Researcher: The target is the putative glutamine amidotransferase MTH_191 from Methanothermobacter thermautotrophicus.

Target sequence: CGIAGVVYKDGKLHSVGADMTRMLHALQHRGPDSAGFAIYGGLGLEENDYLLNIEVKDKPGLLDMVKETVELVSPIGSDEVIPSVENHIIYRCRITLESFSQLKPLIMDIDSIDDVIVLNGSHSFEMIKDVGSVLEIADRYDTWSKKGTHAIGHTRFSTESIVDRYHAHPFQSYIIPDITVVHNGQITNYWKIREPLERKGHIFETNNDTECIVHYVADKLASGYSLEEALEQSVKDMDGPFSYIVGTPQGVGIAKDQLGLRPGVMAENDEVFAVASEEVSLREVMDTSEVEQISPGEVRVYEI

Starting nanobody, numbered sequentially along the chain: EVQLVESGGGLVQPGGSLRLSCAASGFTFSSYAMAWYRQAPGKGRELVAGISSGGSTNYADSVKGRFTISRDNAKNTLYLQMNSLRPEDTAVYYCTARIWTHSGYSDYWGQGTLVTVSS

Modeller: All structures and binding effects here come from computation, not measurement.

Researcher: What does N58D+S106T, in the binder's CDR2 and CDR3, do to the starting parent?

Modeller: It ranks just as poorly as the parent. N58D adds a negative charge and S106T a methyl group, but neither sequence has a reliable placement on the target, so there are no contacts to compare. The parent stays.

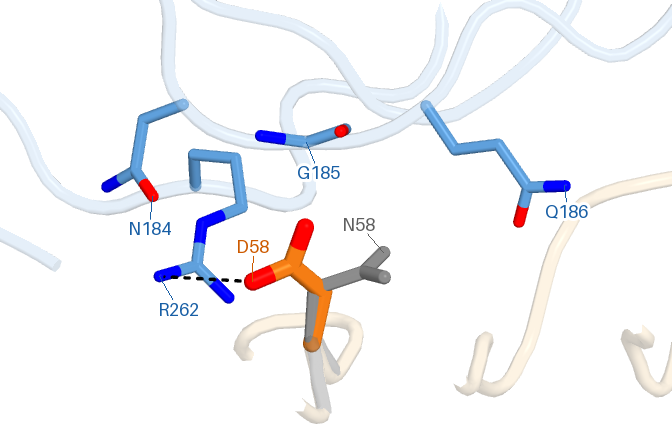
N58D near target N184, Q186 and R262, with the old binder laid onto the new pose; the old side chain is gray, the new one orange and target residues blue. Throughout, dashed lines are the polar contacts of just the one model drawn; the text follows the consensus of the predictions, so the two can differ.

Researcher: What about A35S+S53T+S56N+N58D, spanning CDR1 and CDR2?

Modeller: The ranking is no better. These are modest changes in size and polarity, along with the same acid at 58, and the binder's position remains uncertain. None is kept.

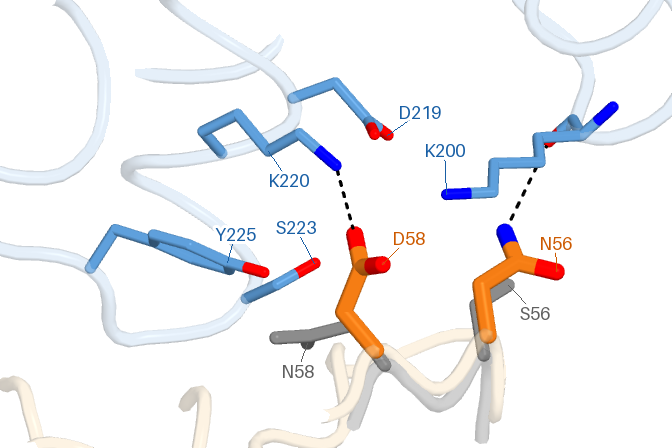
N58D and S56N with target K200, D219, K220, S223 and Y225.

Researcher: And N58D+T96A, which trims a side chain at the base of CDR3?

Modeller: This design also ranks level with the parent. Alanine removes threonine's hydroxyl and branching, but no trustworthy complex emerges, and the starting sequence remains the parent.

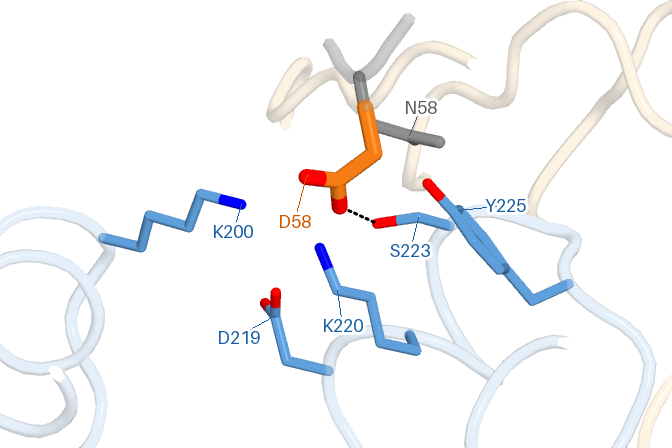
N58D with target K200, D219, K220, S223 and Y225.

Researcher: How does S56N+N58D+D107Q fare?

Modeller: It is predicted to bind far better and becomes the parent. The binder now has a defined pose. Its D58 forms salt bridges with target K200 and K220, rests against K220 and Y225, and hydrogen-bonds to Y225. A carboxylate suits these lysines and the tyrosine hydroxyl, although target D219 puts a like charge nearby. Binder N56 only grazes target K200 and S223, and Q107 in CDR3 makes no lasting contact.

D58 is also in the earlier designs, so it is not sufficient. Removing the charge at 107 may matter, but no replacement here can take sole credit.

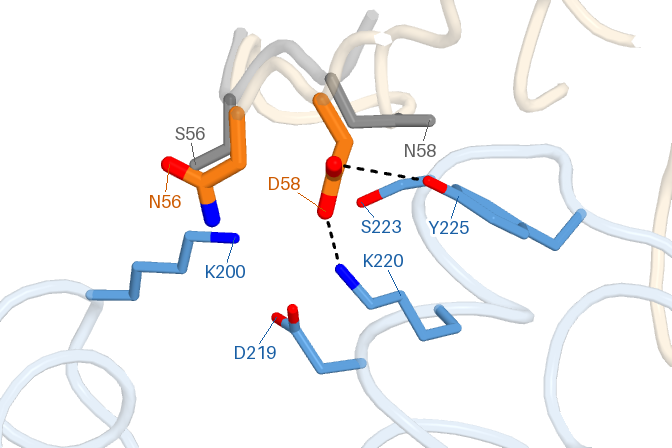
N58D and S56N beside target K200, D219, K220, S223 and Y225.

Researcher: From that parent, what happens with T96V+Q107K?

Modeller: The pair is predicted to destabilize the complex severely. Neither CDR3 position has a steady target contact in the parent, yet the defined pose disappears. The contacts do not explain this or show which replacement is responsible. The parent is unchanged.

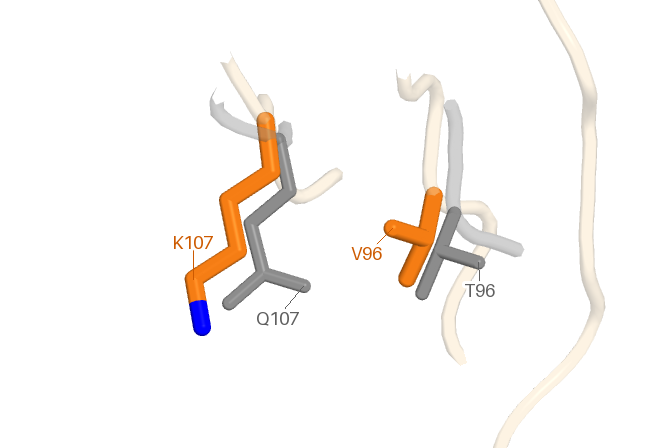
T96V and Q107K, with no target residue close enough to draw.

Researcher: What does G50Y do in the binder's CDR2?

Modeller: It ranks far lower and is dropped. Binder G50 lightly touches target S223, and with tyrosine there the binder cannot be placed reliably. A likely reading is that a large aromatic ring has no room where the binder approaches this part of the target.

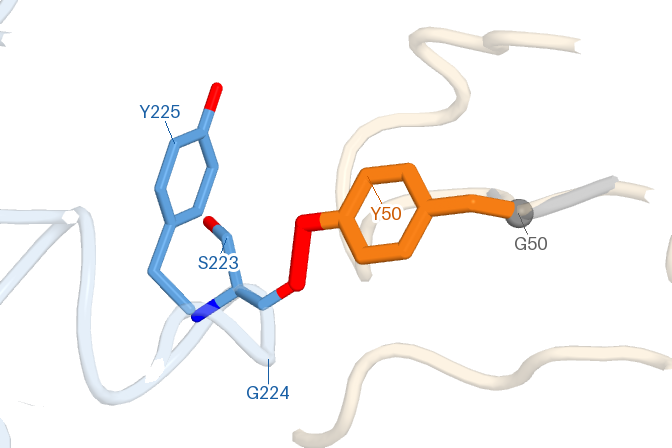
G50Y with target S223, G224 and Y225, the old binder laid onto the new pose.

Researcher: Suppose N56S+Q107D restores two starting residues.

Modeller: That is expected to reduce affinity. The faint contacts of binder N56 with target K200 and S223 give way to an uncertain pose. This design is the starting sequence with only N58D, so the acid appears to need N56, Q107 or both. Both stay in the parent.

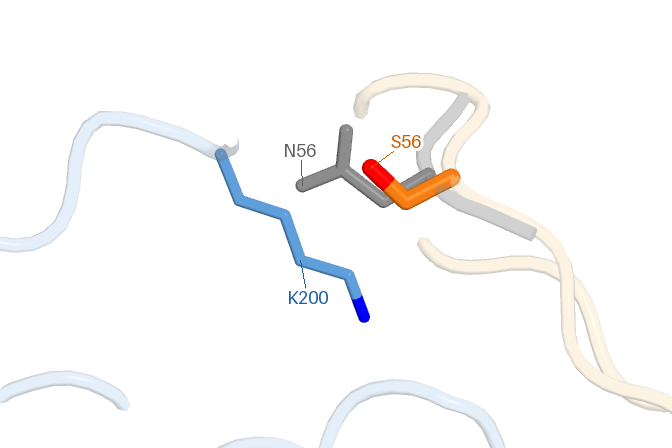
N56S with target K200.

Researcher: What about Y105Q in CDR3?

Modeller: It is predicted to diminish binding sharply. Binder Y105 lies against target Q250, whereas the glutamine design has no dependable pose. Glutamine can still hydrogen-bond, but it lacks the broad, rigid ring that probably supports this packing. Y105 stays.

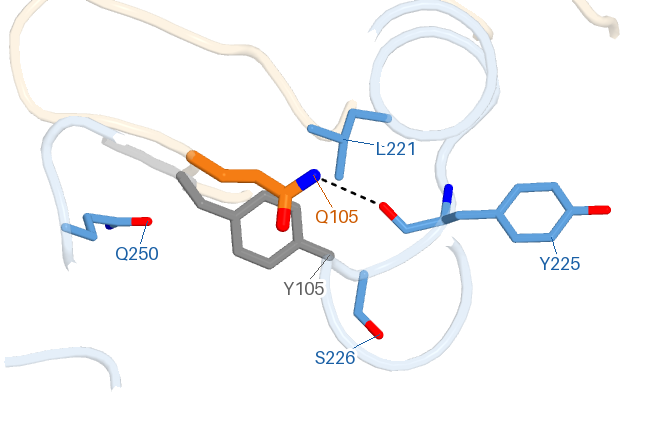
Y105Q with target L221, Y225, S226 and Q250.

Researcher: And T96V by itself?

Modeller: This design is predicted to bind better and is the new parent. Neither threonine nor valine makes a steady target contact, so the interface offers no direct explanation. Valine keeps the branched shape while swapping a hydroxyl for a methyl, which might suit the packing beneath CDR3. The result also points to lysine at 107 as the liability in T96V+Q107K.

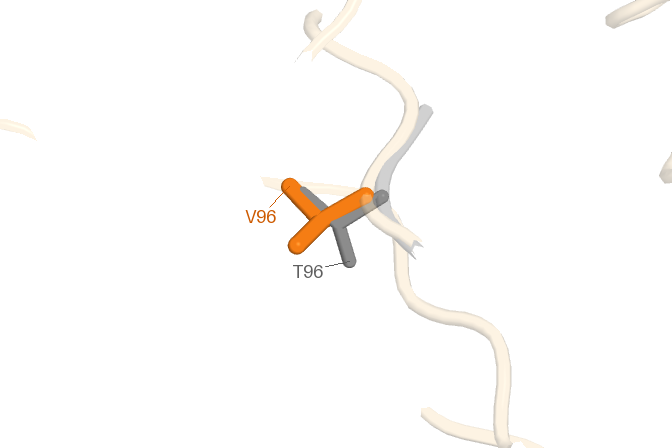
T96V, with no target residue within drawing range.

Researcher: How does the CDR3 loop respond to G104L?

Modeller: Predicted binding is worse, so the parent keeps glycine. Binder G104 skims target P249 and Q250, while leucine only brushes Q250. Elsewhere, binder A35 and R98 gain packing against target G224, and binder L47 against target E229. However, binder R98 loses its salt bridge to E229, and binder W100 loses contact with target I179. The larger side chain seems to shift the interface while adding little of its own.

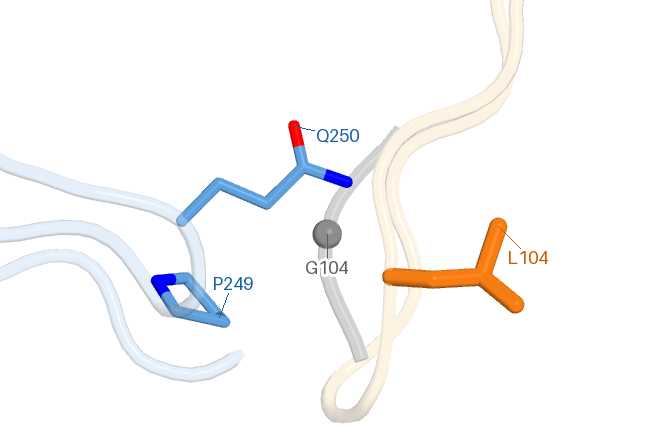
G104L with target P249 and Q250.

Researcher: What comes of S53T+G54S in CDR2?

Modeller: It probably ranks lower, though with some doubt, and is not kept. Binder position 53 only just reaches target A222 with either side chain, and 54 has no stable contact either way. Binder W100 gains packing with target L227, so the contacts give no clear reason for a decline.

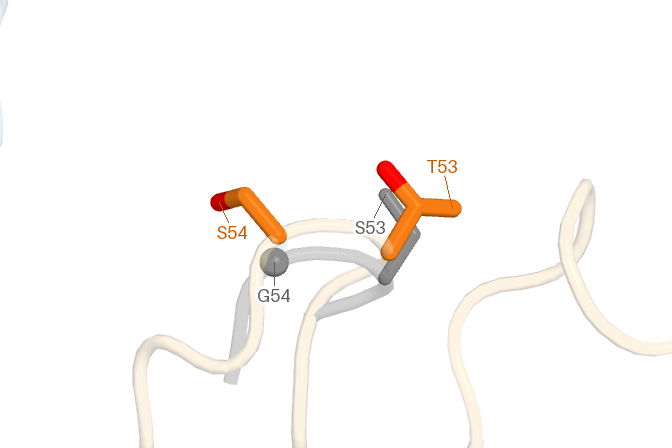
S53T and G54S, with no target residue near enough to show.

Researcher: And S106T alone?

Modeller: A slight reduction in affinity is expected. This CDR3 position holds no consistent target contact as serine or threonine, which leaves the small difference unexplained. Serine stays.

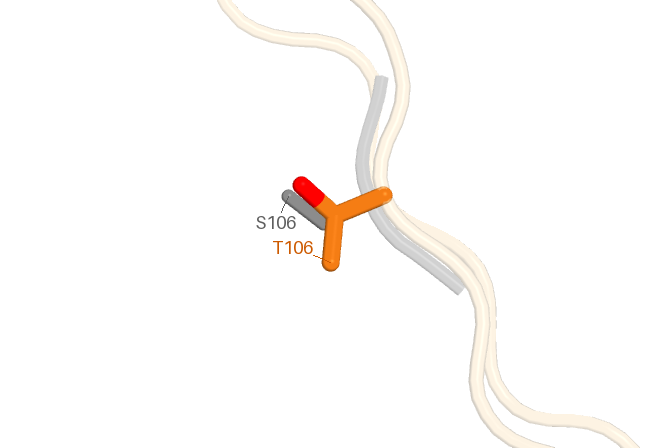
S106T, with no target residue close enough to draw.

Researcher: What does A35S+G54S do?

Modeller: It is predicted to stabilize the complex slightly, and both replacements carry forward. Binder S35 in CDR1 grazes target G224, as alanine does, while position 54 still has no steady contact. Around them, binder A33 gains packing with target S223 and binder R98 with target Y225, and binder Y105 hydrogen-bonds to target E303. Binder D58 is also no longer close to the like charge of target D219.

Against that, binder R98 loses its salt bridge to target E229, and binder W100 its packing with target T248. The small net gain cannot be assigned to either serine.

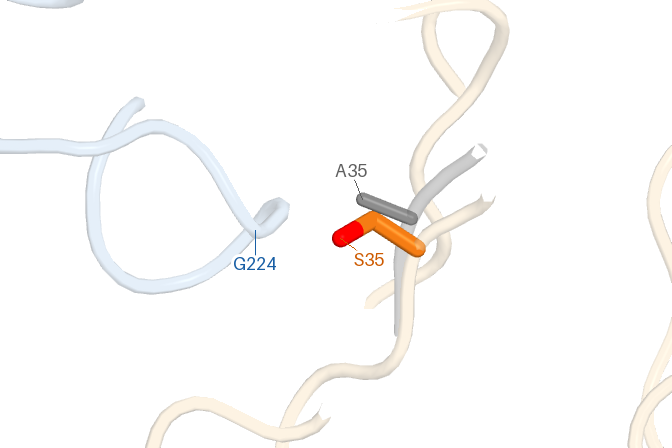
A35S with target G224.

Researcher: What about A33I, also in CDR1?

Modeller: Predicted binding is about the same, and the parent stands. Binder A33 sits against target S223, whereas isoleucine meets A222. Binder Y37 gains a hydrogen bond to the backbone of target G224, and binder L47 packs against that glycine. Meanwhile target Y225 loses its hydrogen bond with binder D58 and its packing with binder R98, and D58 is near target D219 again. The gains and losses appear to cancel.

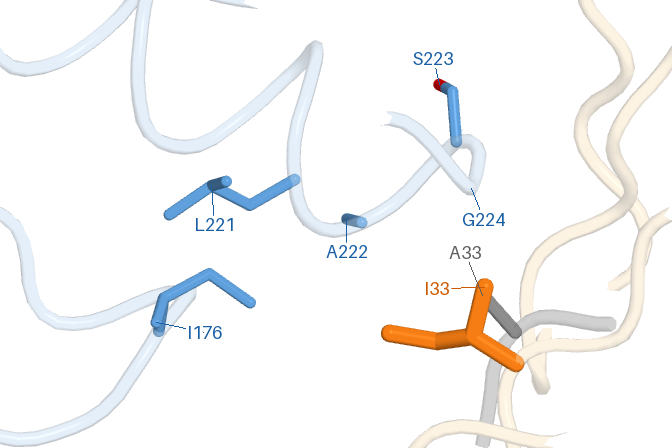
A33I with target I176, L221, A222, S223 and G224.

Researcher: How does W100F, a smaller aromatic in CDR3, compare?

Modeller: It is predicted to boost binding slightly and enters the parent. Phenylalanine packs against target I176 and L221 just as tryptophan does, so a single ring seems enough for these hydrophobic side chains. Binder Y105 gives up its contacts with target E303, gaining packing with target I176 and a hydrogen bond to the backbone of P177. Binder R98 gains packing with target G224, while binder A33 loses it with target S223. The smaller ring may let Y105 settle beside it.

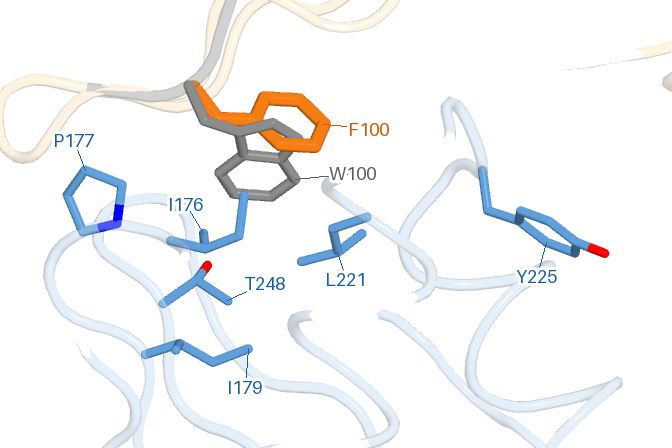
W100F with target I176, P177, I179, L221, Y225 and T248.

Researcher: And S54G+F100W+Q107S?

Modeller: That combination ranks slightly lower and is set aside. Binder W100 still meets target I176 and L221, and positions 54 and 107 have no steady contact before or after. Binder S35 loses the packing and hydrogen bond that it has with target G224 in the current parent, and binder Y105 comes away from target I176. This fits the mild preference for phenylalanine, although the replacements are not separated here.

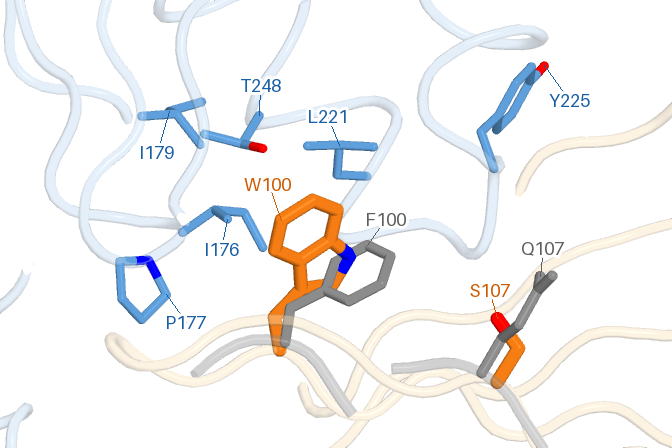
F100W and Q107S with target I176, P177, I179, L221, Y225 and T248.

Researcher: What happens with G104T?

Modeller: It is expected to enhance affinity slightly, making this design the parent. Like glycine, threonine only skims target P249 and Q250. Its binder neighbour S103 gains a hydrogen bond to target H123, while binder R98 loses packing with target Y225. Since leucine ranks lower at this position, added bulk is an unlikely explanation. A short, branched, polar side chain may instead favor a loop shape that presents S103.

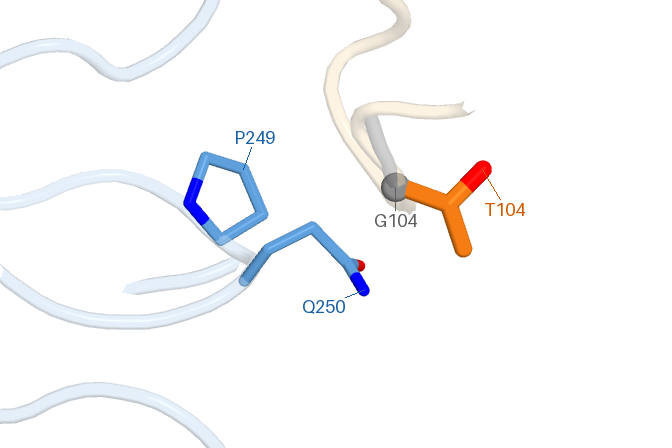
G104T with target P249 and Q250.

Researcher: What is the effect of S53T+S54G+T104G?

Modeller: The design is predicted to bind worse, so the parent holds. Binder positions 53 and 54 lack steady contacts in both versions, and 104 stays in light contact with target P249 and Q250. The hydrogen bond from binder S103 to target H123 disappears, consistent with T104 supporting it, though the CDR2 replacements may share in the loss.

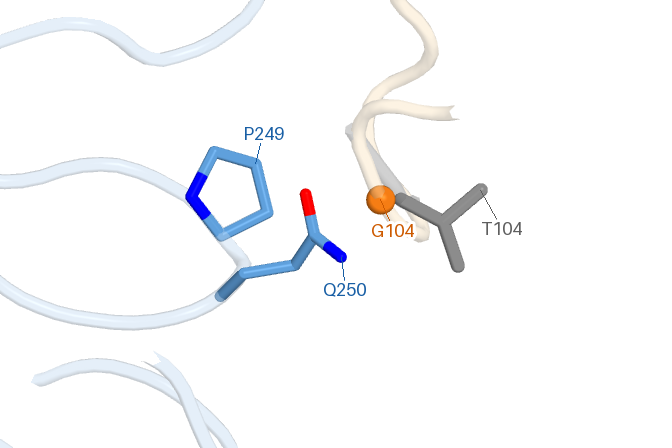
T104G with target P249 and Q250.

Researcher: And S52W in CDR2?

Modeller: A large loss of binding is predicted, and serine stays. Binder S52 just brushes target A222, and the tryptophan design has no reliable placement. As with G50Y, the likely cause is a bulky ring where there is room only for a small residue.

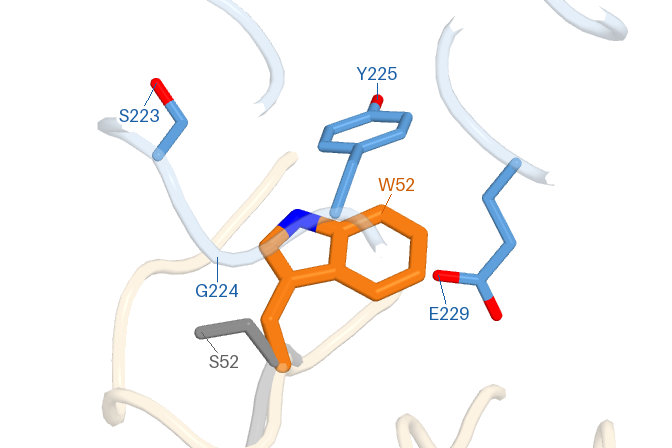
S52W with target S223, G224, Y225 and E229, the old binder laid onto the new pose.

Researcher: Which design ranks highest overall?

Modeller: The one carrying A35S+G54S+S56N+N58D+T96V+W100F+G104T+D107Q. It ranks far above the start and has a confidently predicted interface.

Its sequence: EVQLVESGGGLVQPGGSLRLSCAASGFTFSSYAMSWYRQAPGKGRELVAGISSSGNTDYADSVKGRFTISRDNAKNTLYLQMNSLRPEDTAVYYCVARIFTHSTYSQYWGQGTLVTVSS

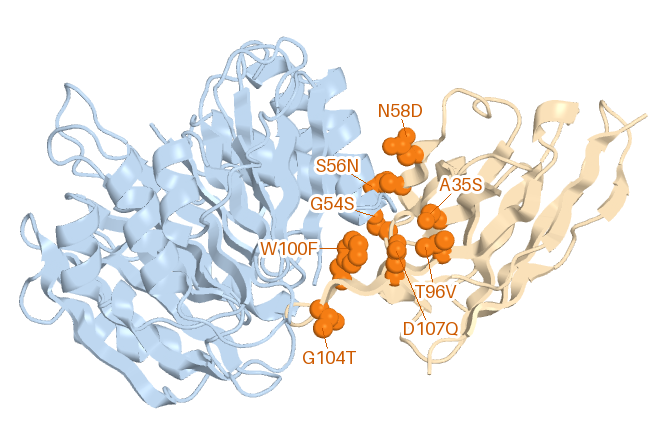
The whole final complex, with the target pale blue, the binder pale orange and side chains that differ from the start as orange spheres.

Researcher: What does this target want from a binder?

Modeller: The predictions favor polar partners along target K220 to E229. An acid at binder 58 pairs with target K220 and hydrogen-bonds to Y225, against which the binder's framework L47 also packs. Binder S35 and R98 hydrogen-bond to the backbone of target G224, and framework Y37 to target E229.

In CDR3, they favor aromatic rings. Binder position 100 covers target I176 and L221, with phenylalanine slightly ahead of tryptophan. Binder Y105 lies against target I176, T248, P249 and Q250 and hydrogen-bonds to P177 and Q250. Between these rings, binder H102 packs against target H123 and hydrogen-bonds with target E47 and S124, while binder S103 hydrogen-bonds to H123.

Binder positions with little or no contact matter too. The predictions prefer valine at 96 and, slightly, threonine at 104, and every design with a defined pose has a neutral residue at 107. They disfavor large rings at 50 and 52, leucine at 104, lysine at 107, and trading the ring of Y105 for glutamine.